Interviewer: The target is small ribosomal subunit protein bS20 from Dadabacteria bacterium: MGLRTKSAQKKHRQNLKRRERNRFVTSTLKTKIKRYSEVVENEDIEQSQTLLKELVSLTDKAATKGVIHKKKASRYVSRFSKKLSDLSQSAGS

The starting minibinder is: DEAFVAFVTGKTALLQGYLAALARLLASPEAGSAEGQRQIRKTRLRIDDTRFEIEDAYEDHQEELAEANQ

In silico complex, binder last:
């Protein structure tokens, strides 16, 4: 408990920086996810494959940086992959 | 809290609307047509995306609560 105010001020500054970085990364991810959903909805398999690779990379980087939990990253990647797989099955029917 | 509840409430209402739309599409005489099948697929994708957003909001909320307790 009895640490000096200097340590508390440093921790506060670090928390503010982390929150801003996390907000930027999360916002970027959400935008790319929305674009991927639109492209999948339009049944553009080639562009969907390209965006999937980009989303997987961005999601894995976010987990490595600690922006999102590894469990959340795994859930995201699984969801993106299933969406493309479902589209590919529908197109092959 | 209030923002979380409002977001989830709004997305749940949207999900209910998409489910109702899907039910109408499936009951339509044109459900077997190429256009009907495209609309069914589109609506199912929107349902899936909406459910994902709700689950994502719950997960983020739980992480915020865990962080606040540290």
């Amino acid at each position: 408990m009895g640490l000096r105010t200097k340590s508390a001020q440093k921790k506060h500054r670090q928390n503010l920086k982390r929150r801003e970085r996390n907000r930027f990364v999360t916002s970027t991810l959400k935008t790319k996810i929305k674009r991927y959903s639109e492209v999948v909805e339009n049944e553009d398999i080639e562009q969907s494959q390209t965006l999937l690779k980009e989303l997987v990379s961005l999601t894995d980087k976010a987990a490595t940086k600690g922006v999102i939990h590894k469990k959340k990253a795994s859930r995201y990647v699984s969801r993106f992959s299933k969406k493309l797989s479902d589209l590919s099955q529908s197109a092959g029917s | 809290d209030e923002a979380f509840v409002a977001f989830v409430t709004g997305k749940t209402a949207l999900l209910q609307g998409y489910l109702a739309a899907l039910a109408r599409l499936l009951a339509s005489p044109e459900a077997g047509s190429a256009e009907g099948q495209r609309q069914i697929r589109k609506t199912r994708l929107r349902i899936d995306d909406t459910r994902f957003e709700i689950e994502d909001a719950y997960e983020d909320h739980q992480e915020e609560l865990a962080e606040a307790n540290q």

Designer: Every structure and outcome here is a computed prediction, with no experiment behind it.

Interviewer: The first mutant is L45M, on the binder's second helix, where the leucine rests against target V40 and E41. How does it change predicted affinity?

Designer: It probably leaves it about unchanged. Methionine reaches the same residues, so one medium-sized nonpolar side chain seems as good as the other. The starting design remains the incumbent.

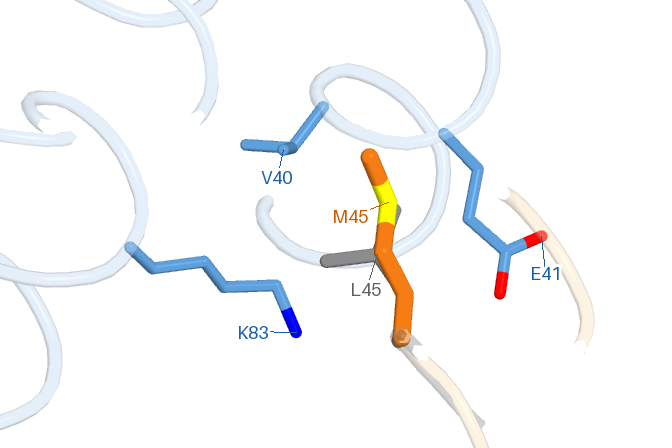
L45M near target V40, E41 and K83, with the old side chain gray, the new one orange and the target's residues blue. Throughout, dashed lines are the polar contacts of just the one model drawn; the description keeps to bonds found in a majority of the models.

Interviewer: Farther along that helix, binder E67 has no lasting hold on the target. Does E67W strengthen or weaken the modelled complex?

Designer: It strengthens it, and becomes the incumbent. The tryptophan lies against target R19, and binder D56 and D60 gain salt bridges to target K30. A broad aromatic ring suits arginine's long, flat-tipped side chain and may anchor this end of the helix.

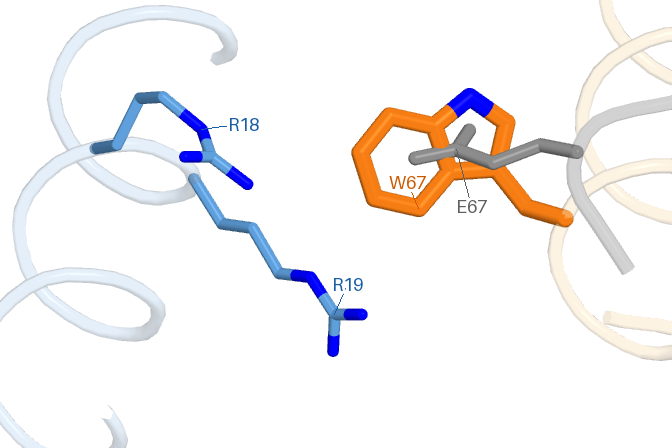
E67W beside target R18 and R19.

Interviewer: Next, L45W with E63R. Binder L45 now touches target V40, E41 and K83, while E63 makes no regular contact. Could the pair boost binding?

Designer: Yes, the prediction improves, and both swaps carry forward. W45 keeps the leucine's partners and extends to target D86 and L87, while R63 just grazes target V67. The large ring probably covers surface that leucine and methionine cannot, though the swaps' contributions aren't separated.

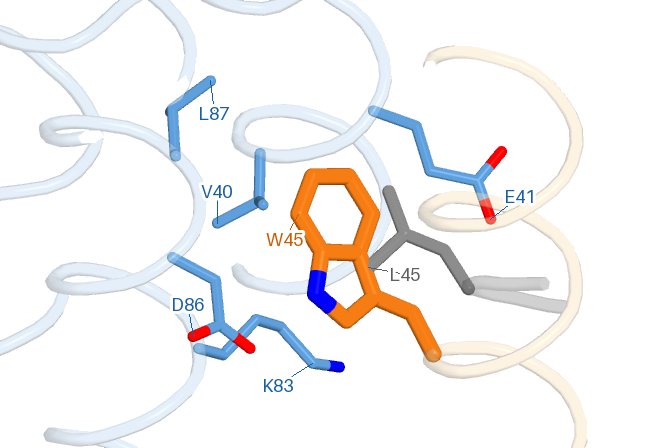
L45W among target V40, E41, K83, D86 and L87.

Interviewer: W45E replaces that ring, and E55W replaces a glutamate paired with target R75 and R79. Is the combination predicted to be favourable or unfavourable?

Designer: Strongly unfavourable, so the incumbent stays. The binder finds no reliable placement, leaving no new contacts to read. Putting an acid near target E41 and D86 could hurt, as could losing the nonpolar cover or the salt bridges.

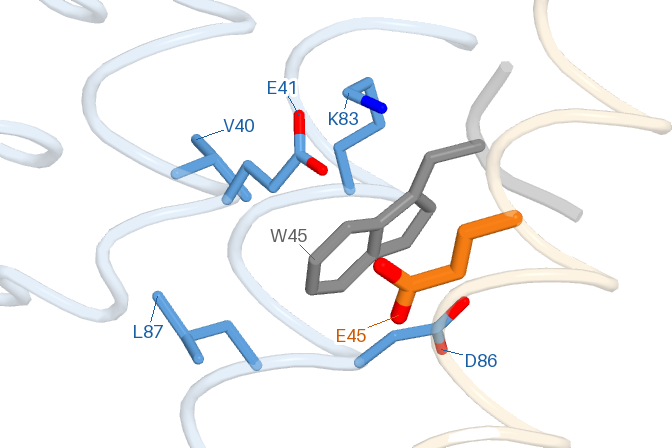
W45E with target V40, E41, K83, D86 and L87.

Interviewer: Now R46E, E55Y and D60N. Binder R46 forms a salt bridge with target E41, E55 with R75 and R79, and D60 with K30. True or false: this mutant would outperform the incumbent.

Designer: False, it is predicted to do far worse. The binder shifts, with E46 near the like-charged target E41, Y55 leaning on target R75 and N60 unpartnered. Some contacts form elsewhere, but the hydrogen bonds to target S37 and Y76 go. Disrupting several charge pairs together probably costs too much.

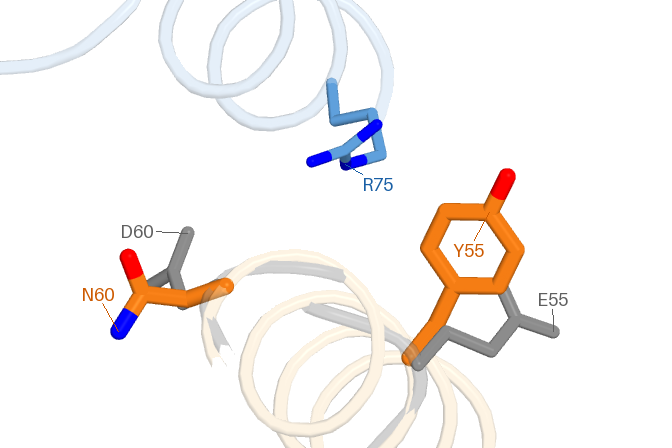
E55Y and D60N with target R75, the old binder laid onto the new pose.

Interviewer: Binder F52 nestles among target I33, Y76, R79 and F80. What does F52M do to predicted affinity?

Designer: It probably raises it, and this mutant takes over. Methionine keeps I33, Y76 and R79 but lacks the F80 contact in this model, so the contacts don't explain the gain. A flexible chain may fit this largely nonpolar spot more easily than a rigid ring.

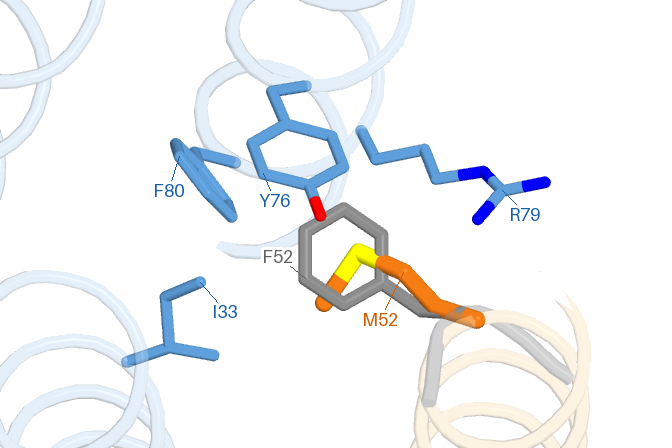
F52M amid target I33, Y76, R79 and F80.

Interviewer: Take R46Y, D49G and E55P together. Binder R46 pairs with target E41, D49 hydrogen-bonds to S37 and pairs with K83, and E55 pairs with R79. Is the modelled complex stronger or weaker?

Designer: Much weaker, with no trustworthy binding arrangement, so the swaps are dropped. All those charge pairs become impossible, and glycine and proline both tend to destabilize helices. Either effect could be responsible.

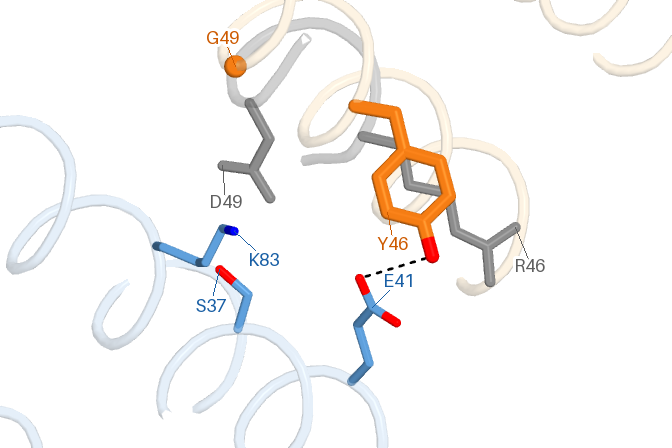
R46Y and D49G with target S37, E41 and K83.

Interviewer: Binder R41 touches and hydrogen-bonds to target S90. Could R41Q improve binding?

Designer: No, predicted binding stays about level, and the incumbent stands. Glutamine settles against target D86 instead, and binder R38 loses its salt bridge to target E43. Those outlying interactions seem dispensable or easily offset.

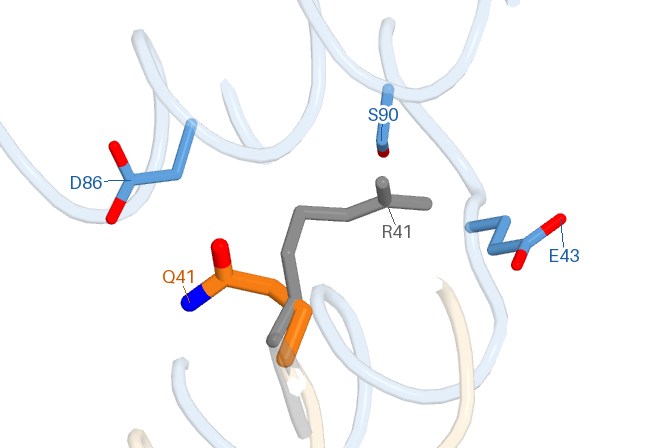
R41Q near target E43, D86 and S90.

Interviewer: What about D49F alone, at the binder aspartate that holds target S37 and K83? Is that expected to be favourable?

Designer: It is heavily unfavourable, and is discarded. Phenylalanine reaches target I33 but can supply neither the hydrogen bond nor the salt bridge, and contacts rearrange along the helix. Since this is a lone swap, it suggests the site needs a small polar partner more than added nonpolar bulk.

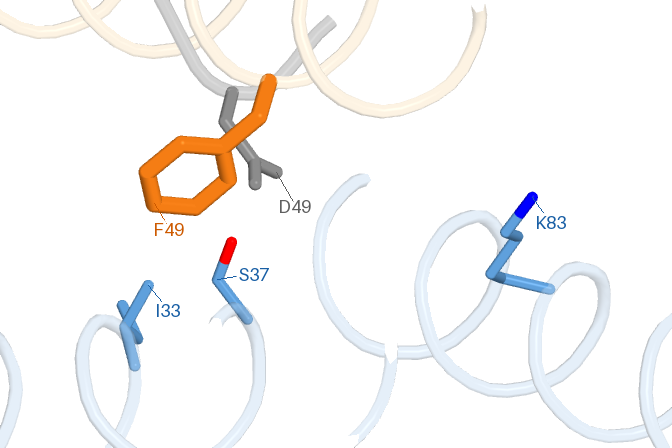
D49F beside target I33, S37 and K83.

Interviewer: Then Q39E, K42R and H61Y. Binder K42 brushes target E41 and E43, and the other two have no consistent partner. True or false: this beats the incumbent.

Designer: False, they are predicted to roughly tie, so nothing is kept. R42 hydrogen-bonds to the backbone of target E41 and forms a salt bridge with E43, while E39 and Y61 stay unengaged. Extra polar contacts at the rim may gain little over contact with water.

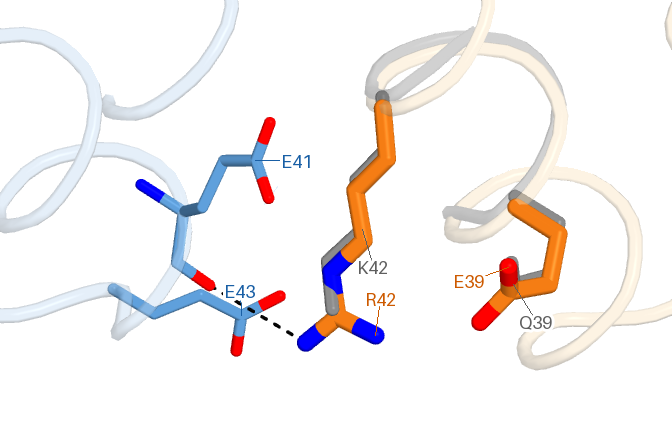
K42R and Q39E with target E41 and E43.

Interviewer: Binder A34, also on the second helix, stays clear of the target. How does A34E affect predicted affinity?

Designer: Probably hardly at all, and the incumbent remains. The glutamate finds no partner either, presumably because it sits too far away.

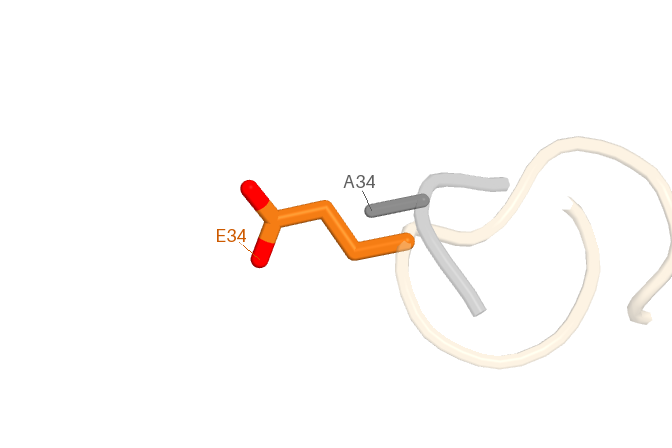
A34E, with no target residue close enough to draw.

Interviewer: A21E changes a residue off the interface on the binder's first helix, and comes with K42R, at the lysine skimming target E41 and E43. Does the modelled complex strengthen or weaken?

Designer: Neither, so the incumbent holds. E21 doesn't engage the target, and R42 again bonds to the backbone of target E41 without evident benefit. Lysine seems to serve just as well.

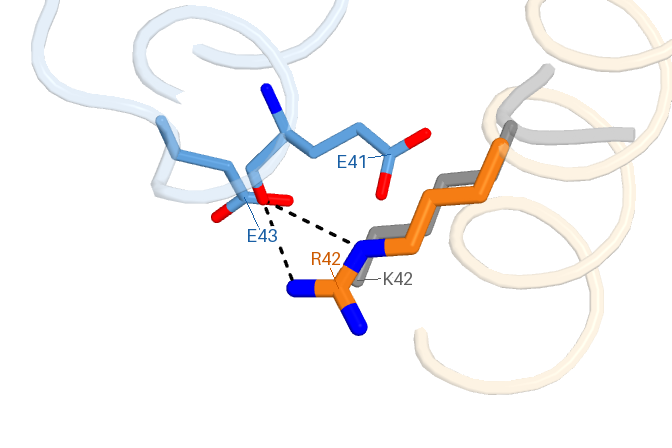
K42R next to target E41 and E43.

Interviewer: Now A21E with D56F and E59D. Binder A21 is away from the target, D56 pairs with target K72 and hydrogen-bonds to Y76, and E59 pairs with K72 and R75. Could these boost binding?

Designer: Yes, predicted binding rises, and all three enter the incumbent. F56 fits against target T26, L29, K30, I33 and Y76. D59 keeps the K72 salt bridge, and binder E55 now hydrogen-bonds to Y76. Binder D48 also gains a salt bridge to target R79, and R63 bonds to the backbone of target V67. E21 remains unengaged. My inference is that the ring covers a nonpolar patch while its neighbours handle the polar partners, though no swap is isolated.

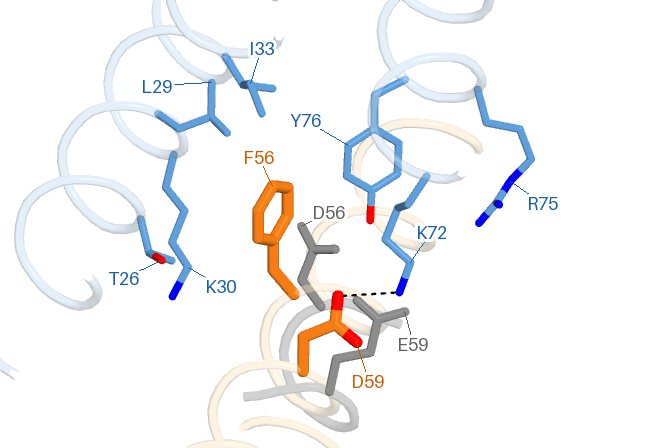
D56F and E59D with target T26, L29, K30, I33, K72, R75 and Y76.

Interviewer: F56D and W67E restore two starting residues. Binder F56 covers that patch, and W67 lies against target L16 and R19. Favourable or unfavourable in the prediction?

Designer: Unfavourable, so both rings stay. D56 regains target K72 and Y76, and E67 forms salt bridges with target R18 and R19, while binder E64 loses its bridge to R19. Charge pairs apparently don't replace the surface these rings bury, although the loss can't be divided between them.

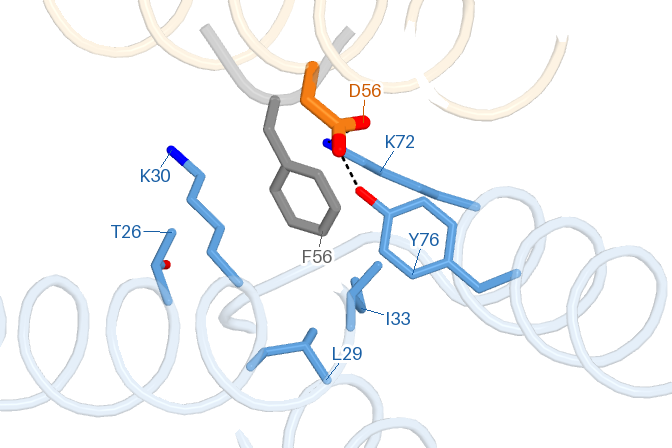
F56D with target T26, L29, K30, I33, K72 and Y76.

Interviewer: Binder E64 forms salt bridges with target R19 and R23. True or false: E64Y would outperform the incumbent.

Designer: False, it is expected to underperform and isn't kept. Tyrosine makes only glancing contact with R19, and binder D48 loses its bonds to target R79. This position seems to need a negative charge for the arginines, with little surface for a ring to cover.

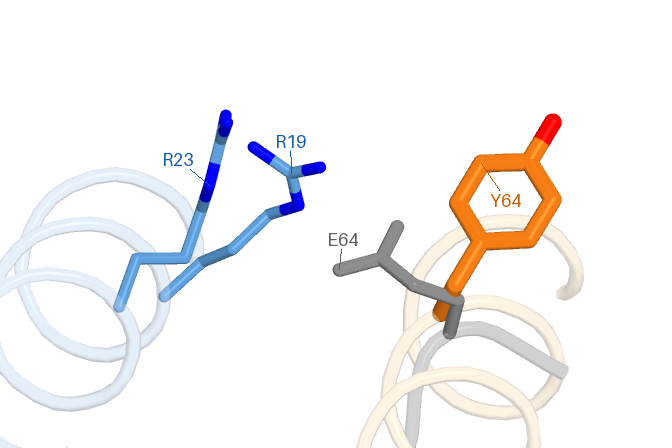
E64Y beside target R19 and R23.

Interviewer: Consider R51L, M52N and W67E. Binder R51 grazes target R79, M52 now contacts I33, Y76, R79 and F80, and W67 rests on L16 and R19. How does predicted affinity change?

Designer: It probably falls, leaving the incumbent in place. L51 has no partner, and N52 trades the nonpolar contacts for a hydrogen bond to target R79. E67 engages target R18, R19 and N22 but loses L16. Polar bonds again seem a poor substitute for nonpolar cover, though no single swap can be blamed.

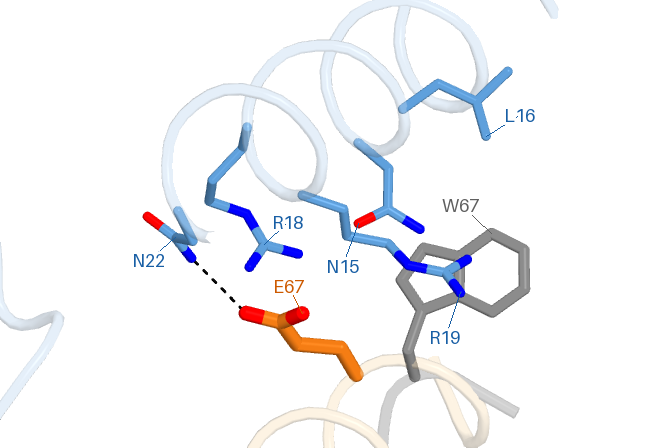
W67E among target N15, L16, R18, R19 and N22.

Interviewer: R41T shortens the binder arginine that bonds to target S90. Does it strengthen or weaken the modelled complex?

Designer: It does neither, and the incumbent stays. Threonine touches target D86, as glutamine did. Binder K42 gains a salt bridge to target E43, while D48 loses its hold on target R79. The position appears tolerant.

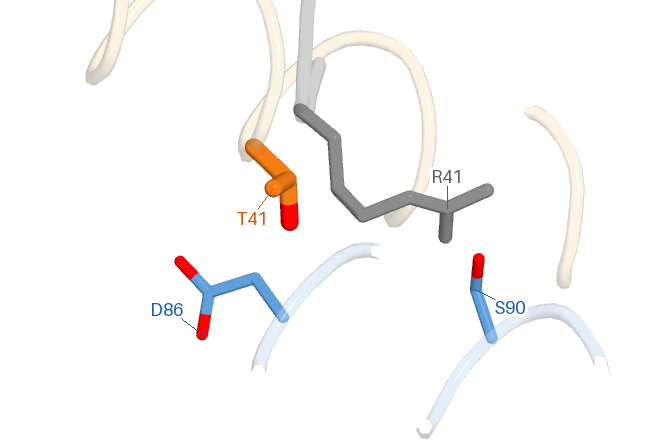
R41T near target D86 and S90.

Interviewer: Which design comes out best overall?

Designer: The one carrying A21E, L45W, F52M, D56F, E59D, E63R and E67W. It is predicted to bind far better than the start, with a confidently modelled interface: DEAFVAFVTGKTALLQGYLAELARLLASPEAGSAEGQRQIRKTRWRIDDTRMEIEFAYDDHQRELAWANQ

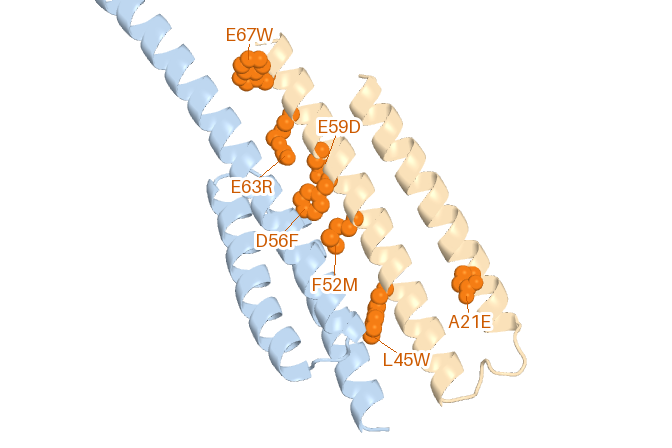
The final complex, with the target pale blue, the binder pale orange and side chains that differ from the start as orange spheres.

Interviewer: So what does this target want from a binder?

Designer: The predictions favor a long helix with nonpolar anchors spaced along one face. They favor tryptophan at binder position 45 over target V40, K83 and L87, flexible methionine at 52 against I33, Y76 and F80, phenylalanine at 56 over L29, I33 and Y76, and tryptophan at 67 against L16 and R19. The swaps at 52 and 67 each help alone, while the evidence for 45 and 56 comes from combinations.

Around those anchors, they favor matched charges. The clearest cases are aspartate at binder 49 for target S37 and K83, and glutamate at 64 for R19 and R23. With less direct support, they favor acids at binder 55, 59 and 60 for target R79, K72 and K30, and arginine at 46 for E41. Binder positions 21, 34, 39, 41, 42 and 61 tolerate the swaps tried.

The changes to avoid, as far as the predictions go, are aromatic rings at 49 or 64, polar replacements for the anchors, an acid facing target E41, and probably glycine or proline within the binding helix.